# Minibinder substitutions against a bacterial thioredoxin family protein

The target is a thioredoxin family protein from bacteria, possibly a single domain of it. Its binding site is mostly helical and mixes basic side chains with nonpolar ones.

Target sequence: MKIGERLKGLPDWDTGMLWDEYLDYVPRSHSMQIKRYESIVEDELAPFKSSPVSGKIILLSEEKCGDGAWAIPHIVRIVQVVPNIDYRIFFRNEYPDLMDNMLSGGKRAIPKLAFLDEGDKIVGSWGPYPKPIAPYVHERAGRLDRSEWYPKVLKYYREEGRGDLVREMRELLIDT

Starting minibinder, 66 residues: SEEDEQLLLRALIHYFDNKSPEQREAARRAAERLSPENRRKFEEGVRRVERGENIQDYFMEIAEFD

Computed backbone of the complex, before any changes:
């Protein structure tokens, strides 16, 4: 993805899901995703409520993506309080052209966020992992069994991940 | 403990990601060294996999509850 270029493969915007519809597709993680959504406290949300940015946010995931089940609830809670941002959630397997235009290092990695201006030009992106853990994953994924590295990612999510994700959303949605 | 939780998650992820009988038996042997509480959590994870359930949600349950 290149800043300033139009994002190709955009679906009809209204085919994307909002939070309530997304939750209908994740019944077994429903409770946990709601808890994550609710875990973002007012002190963390307040800076976003006055952000002047405008445009569109695309969130690309899958029904059974564990990393998506962690990230999506936090991101949606934040994005919903930004006054001039609209958002939609799409599943990778239903939107292959969108996924192919939202690659991470040439890979179809999820979750992935694209931030677009009103002309569908890319302003920013995020994912699949917060920056502090991303190199750890990059060096190990595809080279080691996931059992050798993913437990540390899960511990990171519990201990540091939410704070880092909020900071990176501030960089994306406030400091642009 | 954090160390015991990490061993639990490692054994579960290994079991889920590897469908060969040899690899699944290796995961079961590693799980024998867990605390009684975490051995029960491993066996619940195995039952979910055997029923065809998506185990990713269970990994996250374990990680978030301790």
């Amino acid at each position: 993805m290149k800043i300033g270029e139009r994002l190709k493969g955009l679906p009809d915007w209204d085919t994307g899901m909002l939070w309530d519809e997304y939750l209908d597709y994740v019944p077994r993680s429903h409770s946990m995703q709601i808890k994550r959504y609710e875990s973002i406290v007012e002190d963390e949300l307040a800076p976003f409520k006055s952000s002047p940015v405008s445009g569109k946010i695309i969130l690309l995931s899958e029904e059974k993506c564990g990393d998506g089940a962690w990230a999506i609830p936090h991101i949606v809670r934040i994005v919903q309080v930004v006054p001039n941002i609209d958002y939609r959630i799409f599943f990778r397997n239903e939107y292959p052209d969108l996924m192919d235009n939202m690659l991470s290092g040439g890979k179809r990695a999820i979750p992935k966020l694209a931030f677009l201006d009103e002309g569908d030009k890319i302003v920013g992106s995020w994912g699949p992992y917060p920056k502090p853990i991303a190199p750890y994953v990059h060096e190990r994924a595809g080279r080691l069994d996931r059992s050798e590295w993913y437990p540390k990612v899960l511990k990171y999510y519990r201990e540091e991940g939410r704070g880092d994700l909020v900071r990176e959303m501030r960089e994306l949605l406030i400091d642009t | 403990s954090e160390e015991d939780e990490q061993l639990l998650l490692r054994a579960l992820i290994h079991y889920f990601d590897n469908k060969s009988p040899e690899q699944r038996e290796a995961a079961r042997r590693a799980a024998e060294r867990l605390s009684p509480e975490n051995r029960r959590k491993f066996e619940e994870g195995v039952r979910r996999v055997e029923r065809g359930e998506n185990i990713q949600d269970y990994f996250m349950e374990i990680a978030e509850f301790d």

On the target, the site includes a helical stretch bearing R146, S147, E148, Y150, P151, L154, K155 and R158, along with R28, S29, M32, R36, G66 and W70. The binder meets it with helices 1 and 4.

None of these binders has been made or assayed, and all structures and binding effects are predictions. Each round applies substitutions to the template, meaning the best design so far. Residues belong to the binder unless identified as the target's.

## Round 1: R10→Y + F65→E

In helix 1, R10 rests on target S147 and forms a salt bridge with target E148. F65, in a loop near the C-terminus, only grazes target K35.

Carrying both substitutions, the modelled complex appears far more stable than the starting one, and this design becomes the template. Y10 keeps the contact with target S147, which H14 now also touches and hydrogen bonds to, while E65 skims target R158. The aromatic ring may seat helix 1 well enough to outweigh the lost salt bridge, though neither substitution is tried alone.

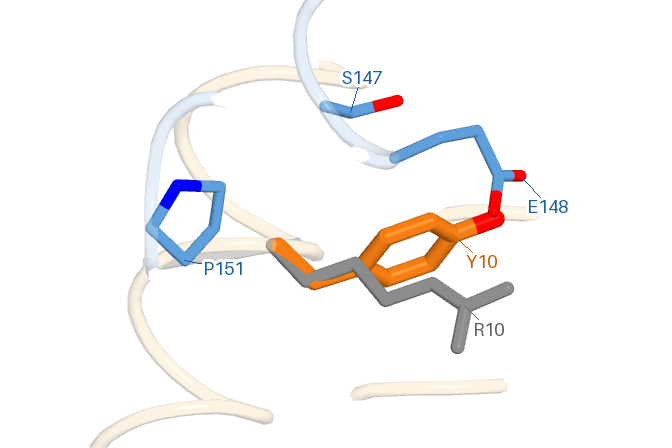
R10→Y beside target S147, E148 and P151, with the old side chain gray, the new one orange and target residues blue. Each close-up shows one of several predicted models, with close polar atoms joined by dashes; the discussion ignores those that don't recur across predictions.

## Round 2: E5→R + F59→I

E5 in helix 1 pairs with target R158. F59 in helix 4 has marginal contact with target R146 and L154.

This mutant looks like a large improvement in predicted binding, and both substitutions join the template. R5 lies along target R158 despite their shared charge, and I59 just reaches target L154. E2 moves its salt bridge from target K155 to R158, and Q6 gains contact with target K155. This rearrangement may offset the repulsion, or I59 may help the binder's own packing.

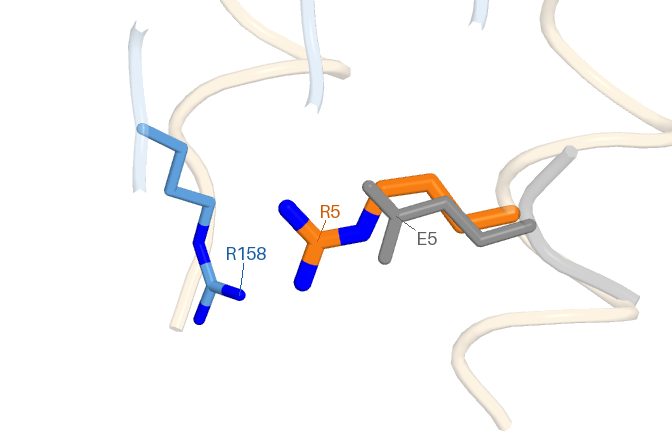
E5→R beside target R158.

## Round 3: R5→N + I13→K

R5 lies against target R158. I13, further along helix 1, nestles among target R146, S147, Y150 and P151.

Computed against the template, the outcome is strongly negative for binding, and the template stays. The variant has no reliable placement. A likely cause is that lysine brings a positive charge into a snug spot beside target R146, although the shorter N5 may contribute.

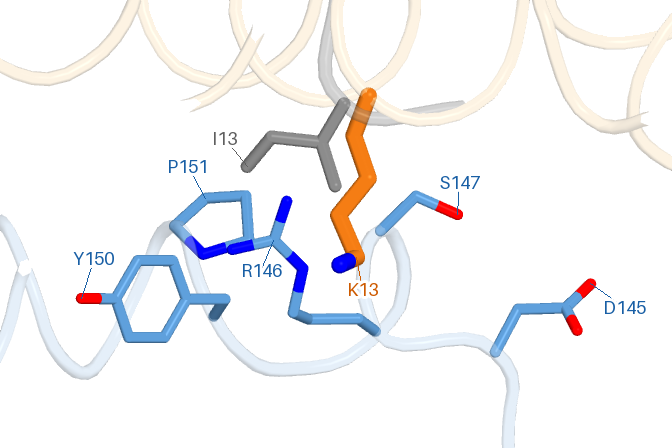
I13→K overlaid on the template's pose, with target D145, R146, S147, Y150 and P151.

## Round 4: E2→Q + E61→D

E2, early in helix 1, touches target K155 and pairs with target R158. E61 in helix 4 leans on target M32.

Predicted affinity shows a steep decline from the template, so the pair is dropped. The binder sits differently, with Q2 making no lasting contact and D61 taking up a salt bridge to target R158. Removing the charge at position 2 may release an anchor for helix 1.

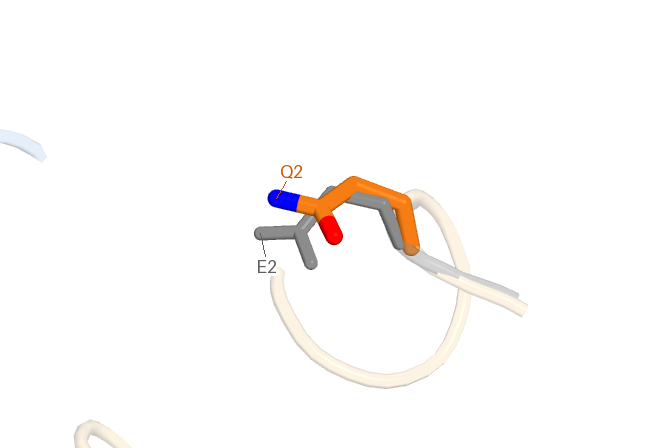
E2→Q, with the template binder overlaid on the variant's pose.

## Round 5: Q56→D + E64→L

Both positions are in helix 4. Q56 touches target G66 and hydrogen bonds to target R146, while E64 forms a salt bridge with target R36.

Expected affinity after these substitutions stands about level with that of the template, which is retained. D56 pairs with target R146, L64 settles against target M32, W70, Y157 and R158, and E61 leaves target M32. The new contacts may roughly repay those given up.

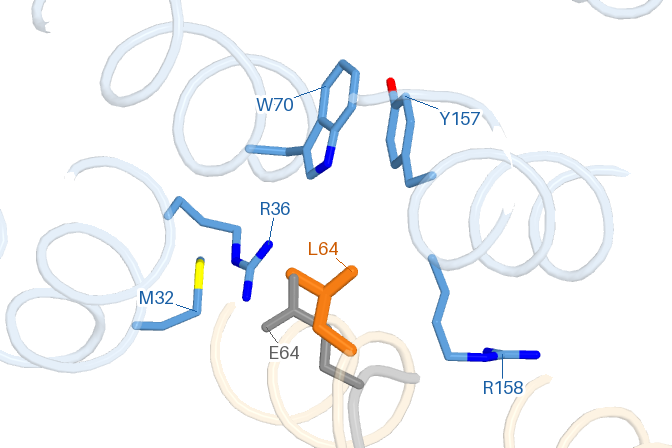
E64→L among target M32, R36, W70, Y157 and R158.

## Round 6: Q6→E + A63→I

Q6 in helix 1 hydrogen bonds to the backbone of target P151 and lies against both that proline and target K155. A63 in helix 4 meets target L154.

With this pair, the predicted complex appears much less stable than the template's, and neither substitution is kept. The binder's position is uncertain. Glutamate cannot donate a hydrogen bond to a backbone carbonyl as glutamine can, and isoleucine may crowd target L154. Either could explain the loss.

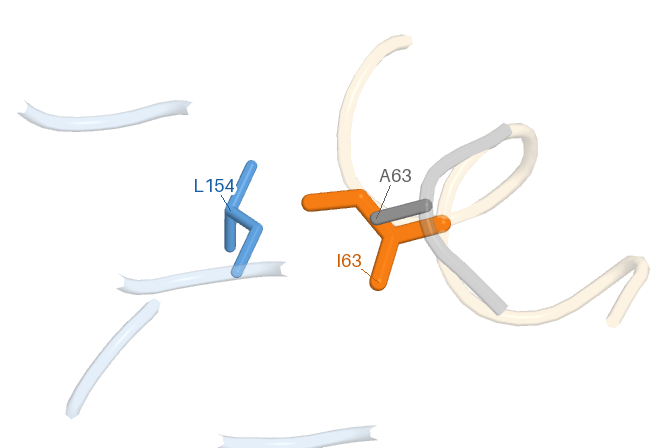
A63→I overlaid on the template's pose, beside target L154.

## Round 7: E2→Q + E53→M

E2 contacts target K155 and bridges to target R158. E53, in the loop before helix 4, only brushes target R28.

In the prediction, this mutant looks like a long step backward, and the template is unchanged. No dependable arrangement emerges. E2→Q is shared with round 4, which casts suspicion on the lost charge, though it has a companion substitution both times.

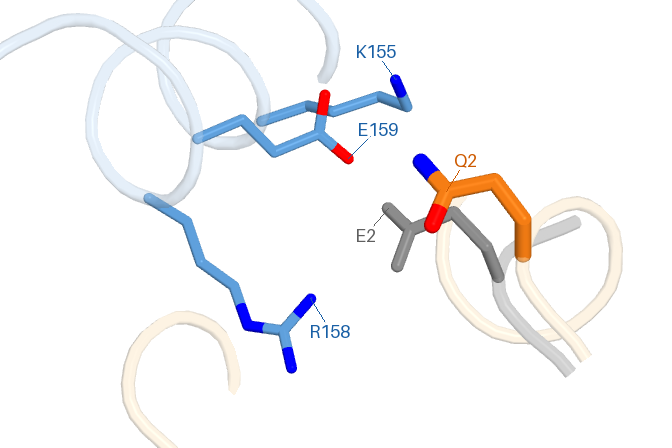
E2→Q overlaid on the template's pose, with target K155, R158 and E159.

## Round 8: Y10→E + Q56→R

Y10 sits on target S147. Q56 contacts target G66 and shares a hydrogen bond with target R146.

The computed outcome is sharply negative for binding relative to the template, which stays. E10 still reaches target S147, but H14 loses its hold there, and D57 parts from target S29. R56 puts a positive charge near target R146. That repulsion and the lost contacts probably outweigh a new hydrogen bond from Q6 to the backbone of target K152.

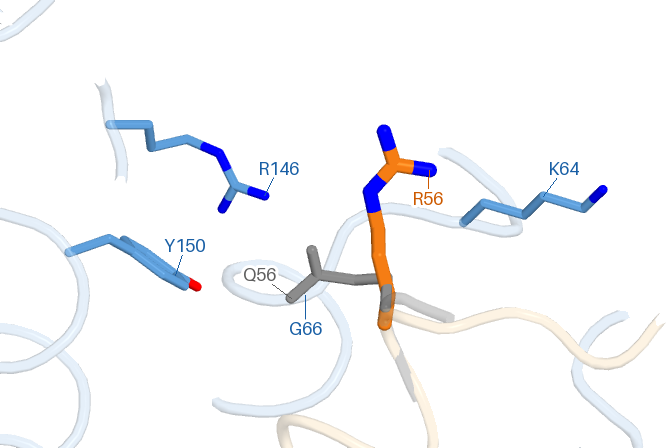
Q56→R with target K64, G66, R146 and Y150.

## Round 9: E53→D + M60→L

E53 lies at the edge of the interface by target R28. M60 in helix 4 fits against target G66 and L154.

The affinity prediction is a decline from the template, and the pair is set aside. The binder adopts another orientation, where D53 has no consistent partner and L60 meets target L154, K155 and R158. Branched leucine may fit the original space less well than flexible methionine.

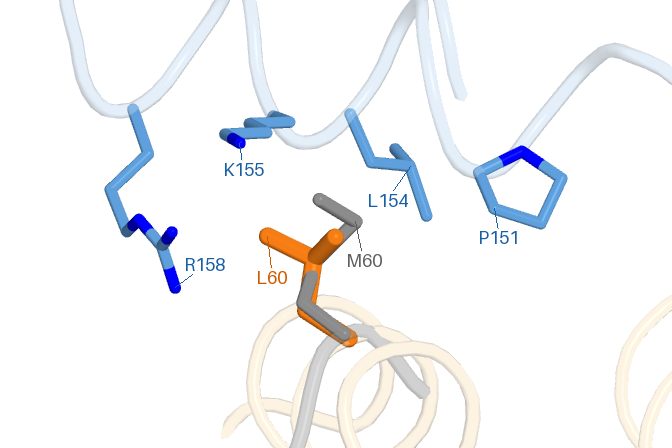
M60→L with target P151, L154, K155 and R158, the template binder overlaid on the variant's pose.

## Round 10: Y10→I + E64→L

Y10 contacts target S147, and E64 pairs with target R36.

Modelled affinity after the change stands below that of the template, so it is not adopted. I10 touches target P151 instead, and L64 lies against target W70, Y157 and R158. H14 separates from target S147, and D57 from target S29. Since E64→L is tolerated alongside Q56→D in round 5, losing tyrosine is the likelier cause. H14 also lacks its hydrogen bond when position 10 is arginine or glutamate.

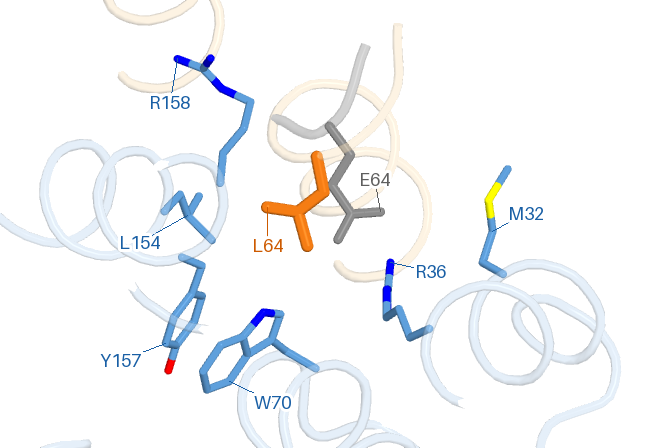
E64→L with target M32, R36, W70, L154, Y157 and R158.

## Round 11: I13→P + F16→M

I13 fills the space by target R146, S147, Y150 and P151. F16, one helical turn on, scarcely reaches target R146.

Carrying these substitutions, the computed complex appears far less stable than the template's, and both are discarded. No trustworthy contacts can be assigned. Proline lacks a backbone amide hydrogen and probably distorts helix 1 where it meets the target.

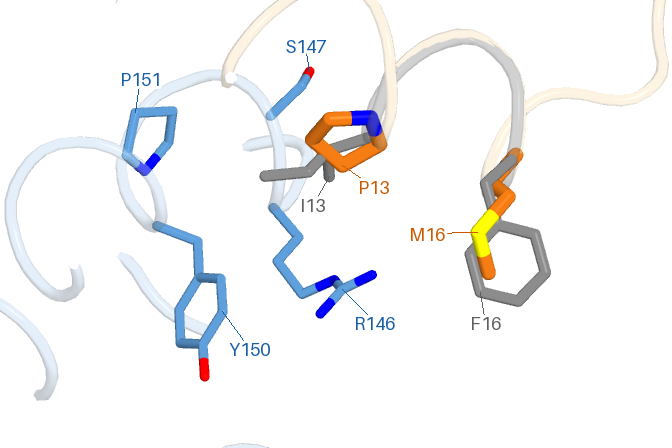
I13→P + F16→M overlaid on the template's pose, with target R146, S147, Y150 and P151.

## Round 12: L9→Q + I13→V

L9 rests against target P151 and L154. I13 continues this nonpolar face of helix 1 across target R146, S147, Y150 and P151.

The mutant looks like a major setback for predicted binding, leaving the template in place. Its docking is unresolved. Making position 9 polar while trimming a carbon from position 13 plausibly weakens the hydrophobic cover over target P151.

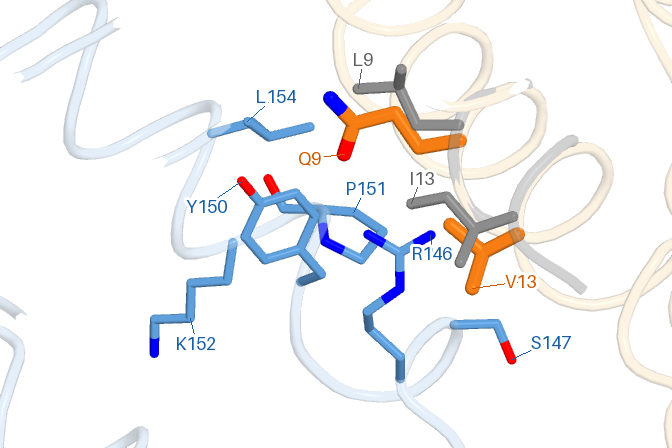
L9→Q + I13→V overlaid on the template's pose, with target R146, S147, Y150, P151, K152 and L154.

## Round 13: Q6→L + I13→T

Q6 and I13 flank target P151. Q6 bonds to its backbone and touches target K155, while I13 extends to target R146, S147 and Y150.

Compared with the template, the computed result is heavily negative for binding, and the pair is not kept. The binder cannot be placed with confidence. Leucine cannot make the side-chain hydrogen bond, and threonine is smaller and more polar than isoleucine, so both may contribute.

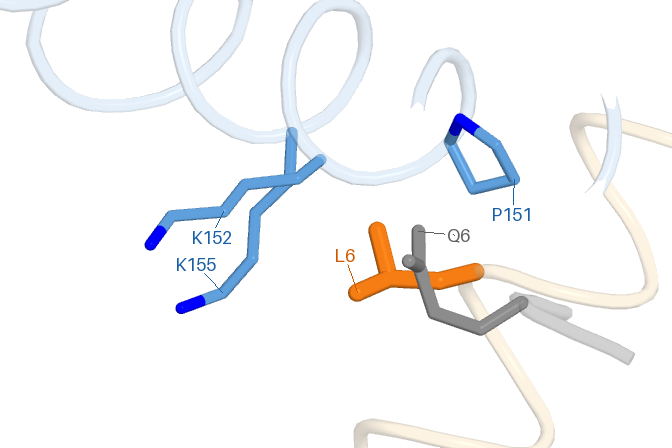
Q6→L beside target P151, K152 and K155.

## Round 14: E2→D + E65→I

E2 lies against target K155 and pairs with target R158, which the loop residue E65 only grazes.

Predicted affinity registers a decline from the template, which is retained. D2 forms salt bridges with target K155 and R158 but approaches target E159. I65 contacts target W70, L154, Y157 and R158, and its backbone hydrogen bonds to target R36. R48 also comes near target R28. The like-charge pairings may cost something, but the contacts do not clearly explain the result.

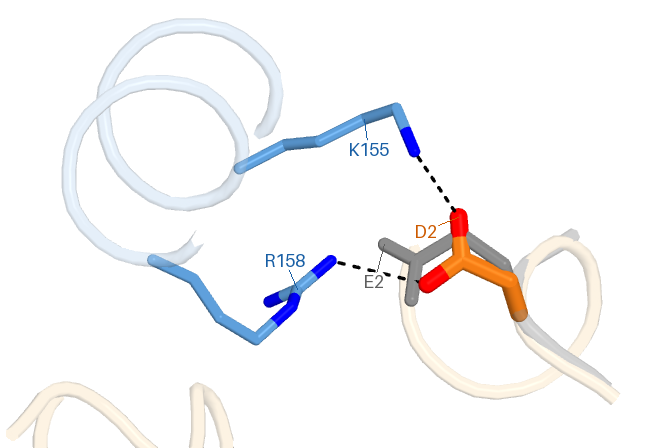
E2→D beside target K155 and R158.

## Round 15: R5→D + E64→W

R5 runs alongside target R158, and E64 holds its salt bridge with target R36.

Expected affinity after this pair stands far below that of the template, and neither is adopted. D5 finds no steady partner, although its charge complements target R158. W64 lies on target M32, R36 and W70, while Q6 loses target K155 and D57 loses target S29. Aspartate may be too short to replace arginine's packing, and bulky tryptophan may displace helix 4.

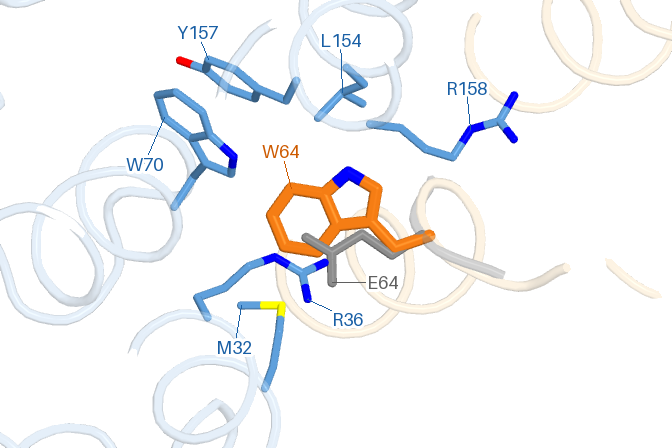
E64→W among target M32, R36, W70, L154, Y157 and R158.

## The design with E5→R + R10→Y + F59→I + F65→E

The best design in the series is the template from round 2. It is predicted to bind far better than the start, and its interface is modelled with confidence.

Final sequence: SEEDRQLLLYALIHYFDNKSPEQREAARRAAERLSPENRRKFEEGVRRVERGENIQDYIMEIAEED

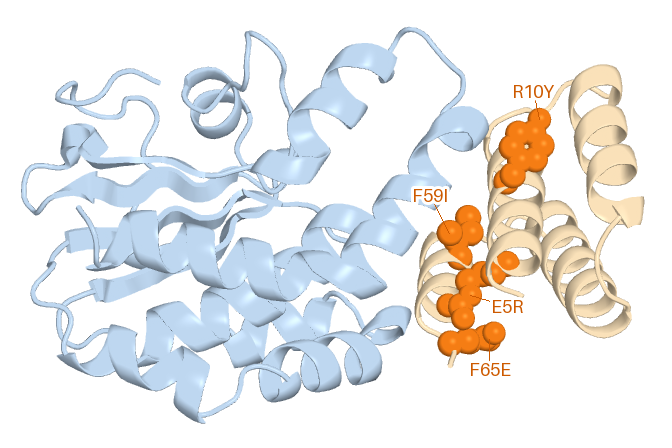
The whole final complex, with the target pale blue, the binder pale orange and side chains that differ from the start as orange spheres.

## What the predictions favor

Substitutions come in pairs throughout, so preferences at single positions are inferences. On helix 1, the predictions favor nonpolar L9 and I13 around target P151, with Q6 donating a hydrogen bond to its backbone. Y10 and H14 engage target S147. Acidic E2 and D17 pair with target R158 and R146 at either end, and a long side chain at position 5 lies along target R158.

On helix 4, they favor flexible M60 and small A63 against target L154, and a neutral polar or acidic residue at position 56 facing target R146. D57 and E61 cover target R28, S29 and M32. E64 pairs with target R36, though leucine is tolerated there alongside D56.

The changes to avoid are charge, polarity or proline at positions 9 and 13, loss of Q6 or Y10, a neutral residue at position 2, and a positive charge beside target R146. Extra hydrophobic contact from positions 64 and 65 toward target W70 brings no predicted gain in the pairs tried.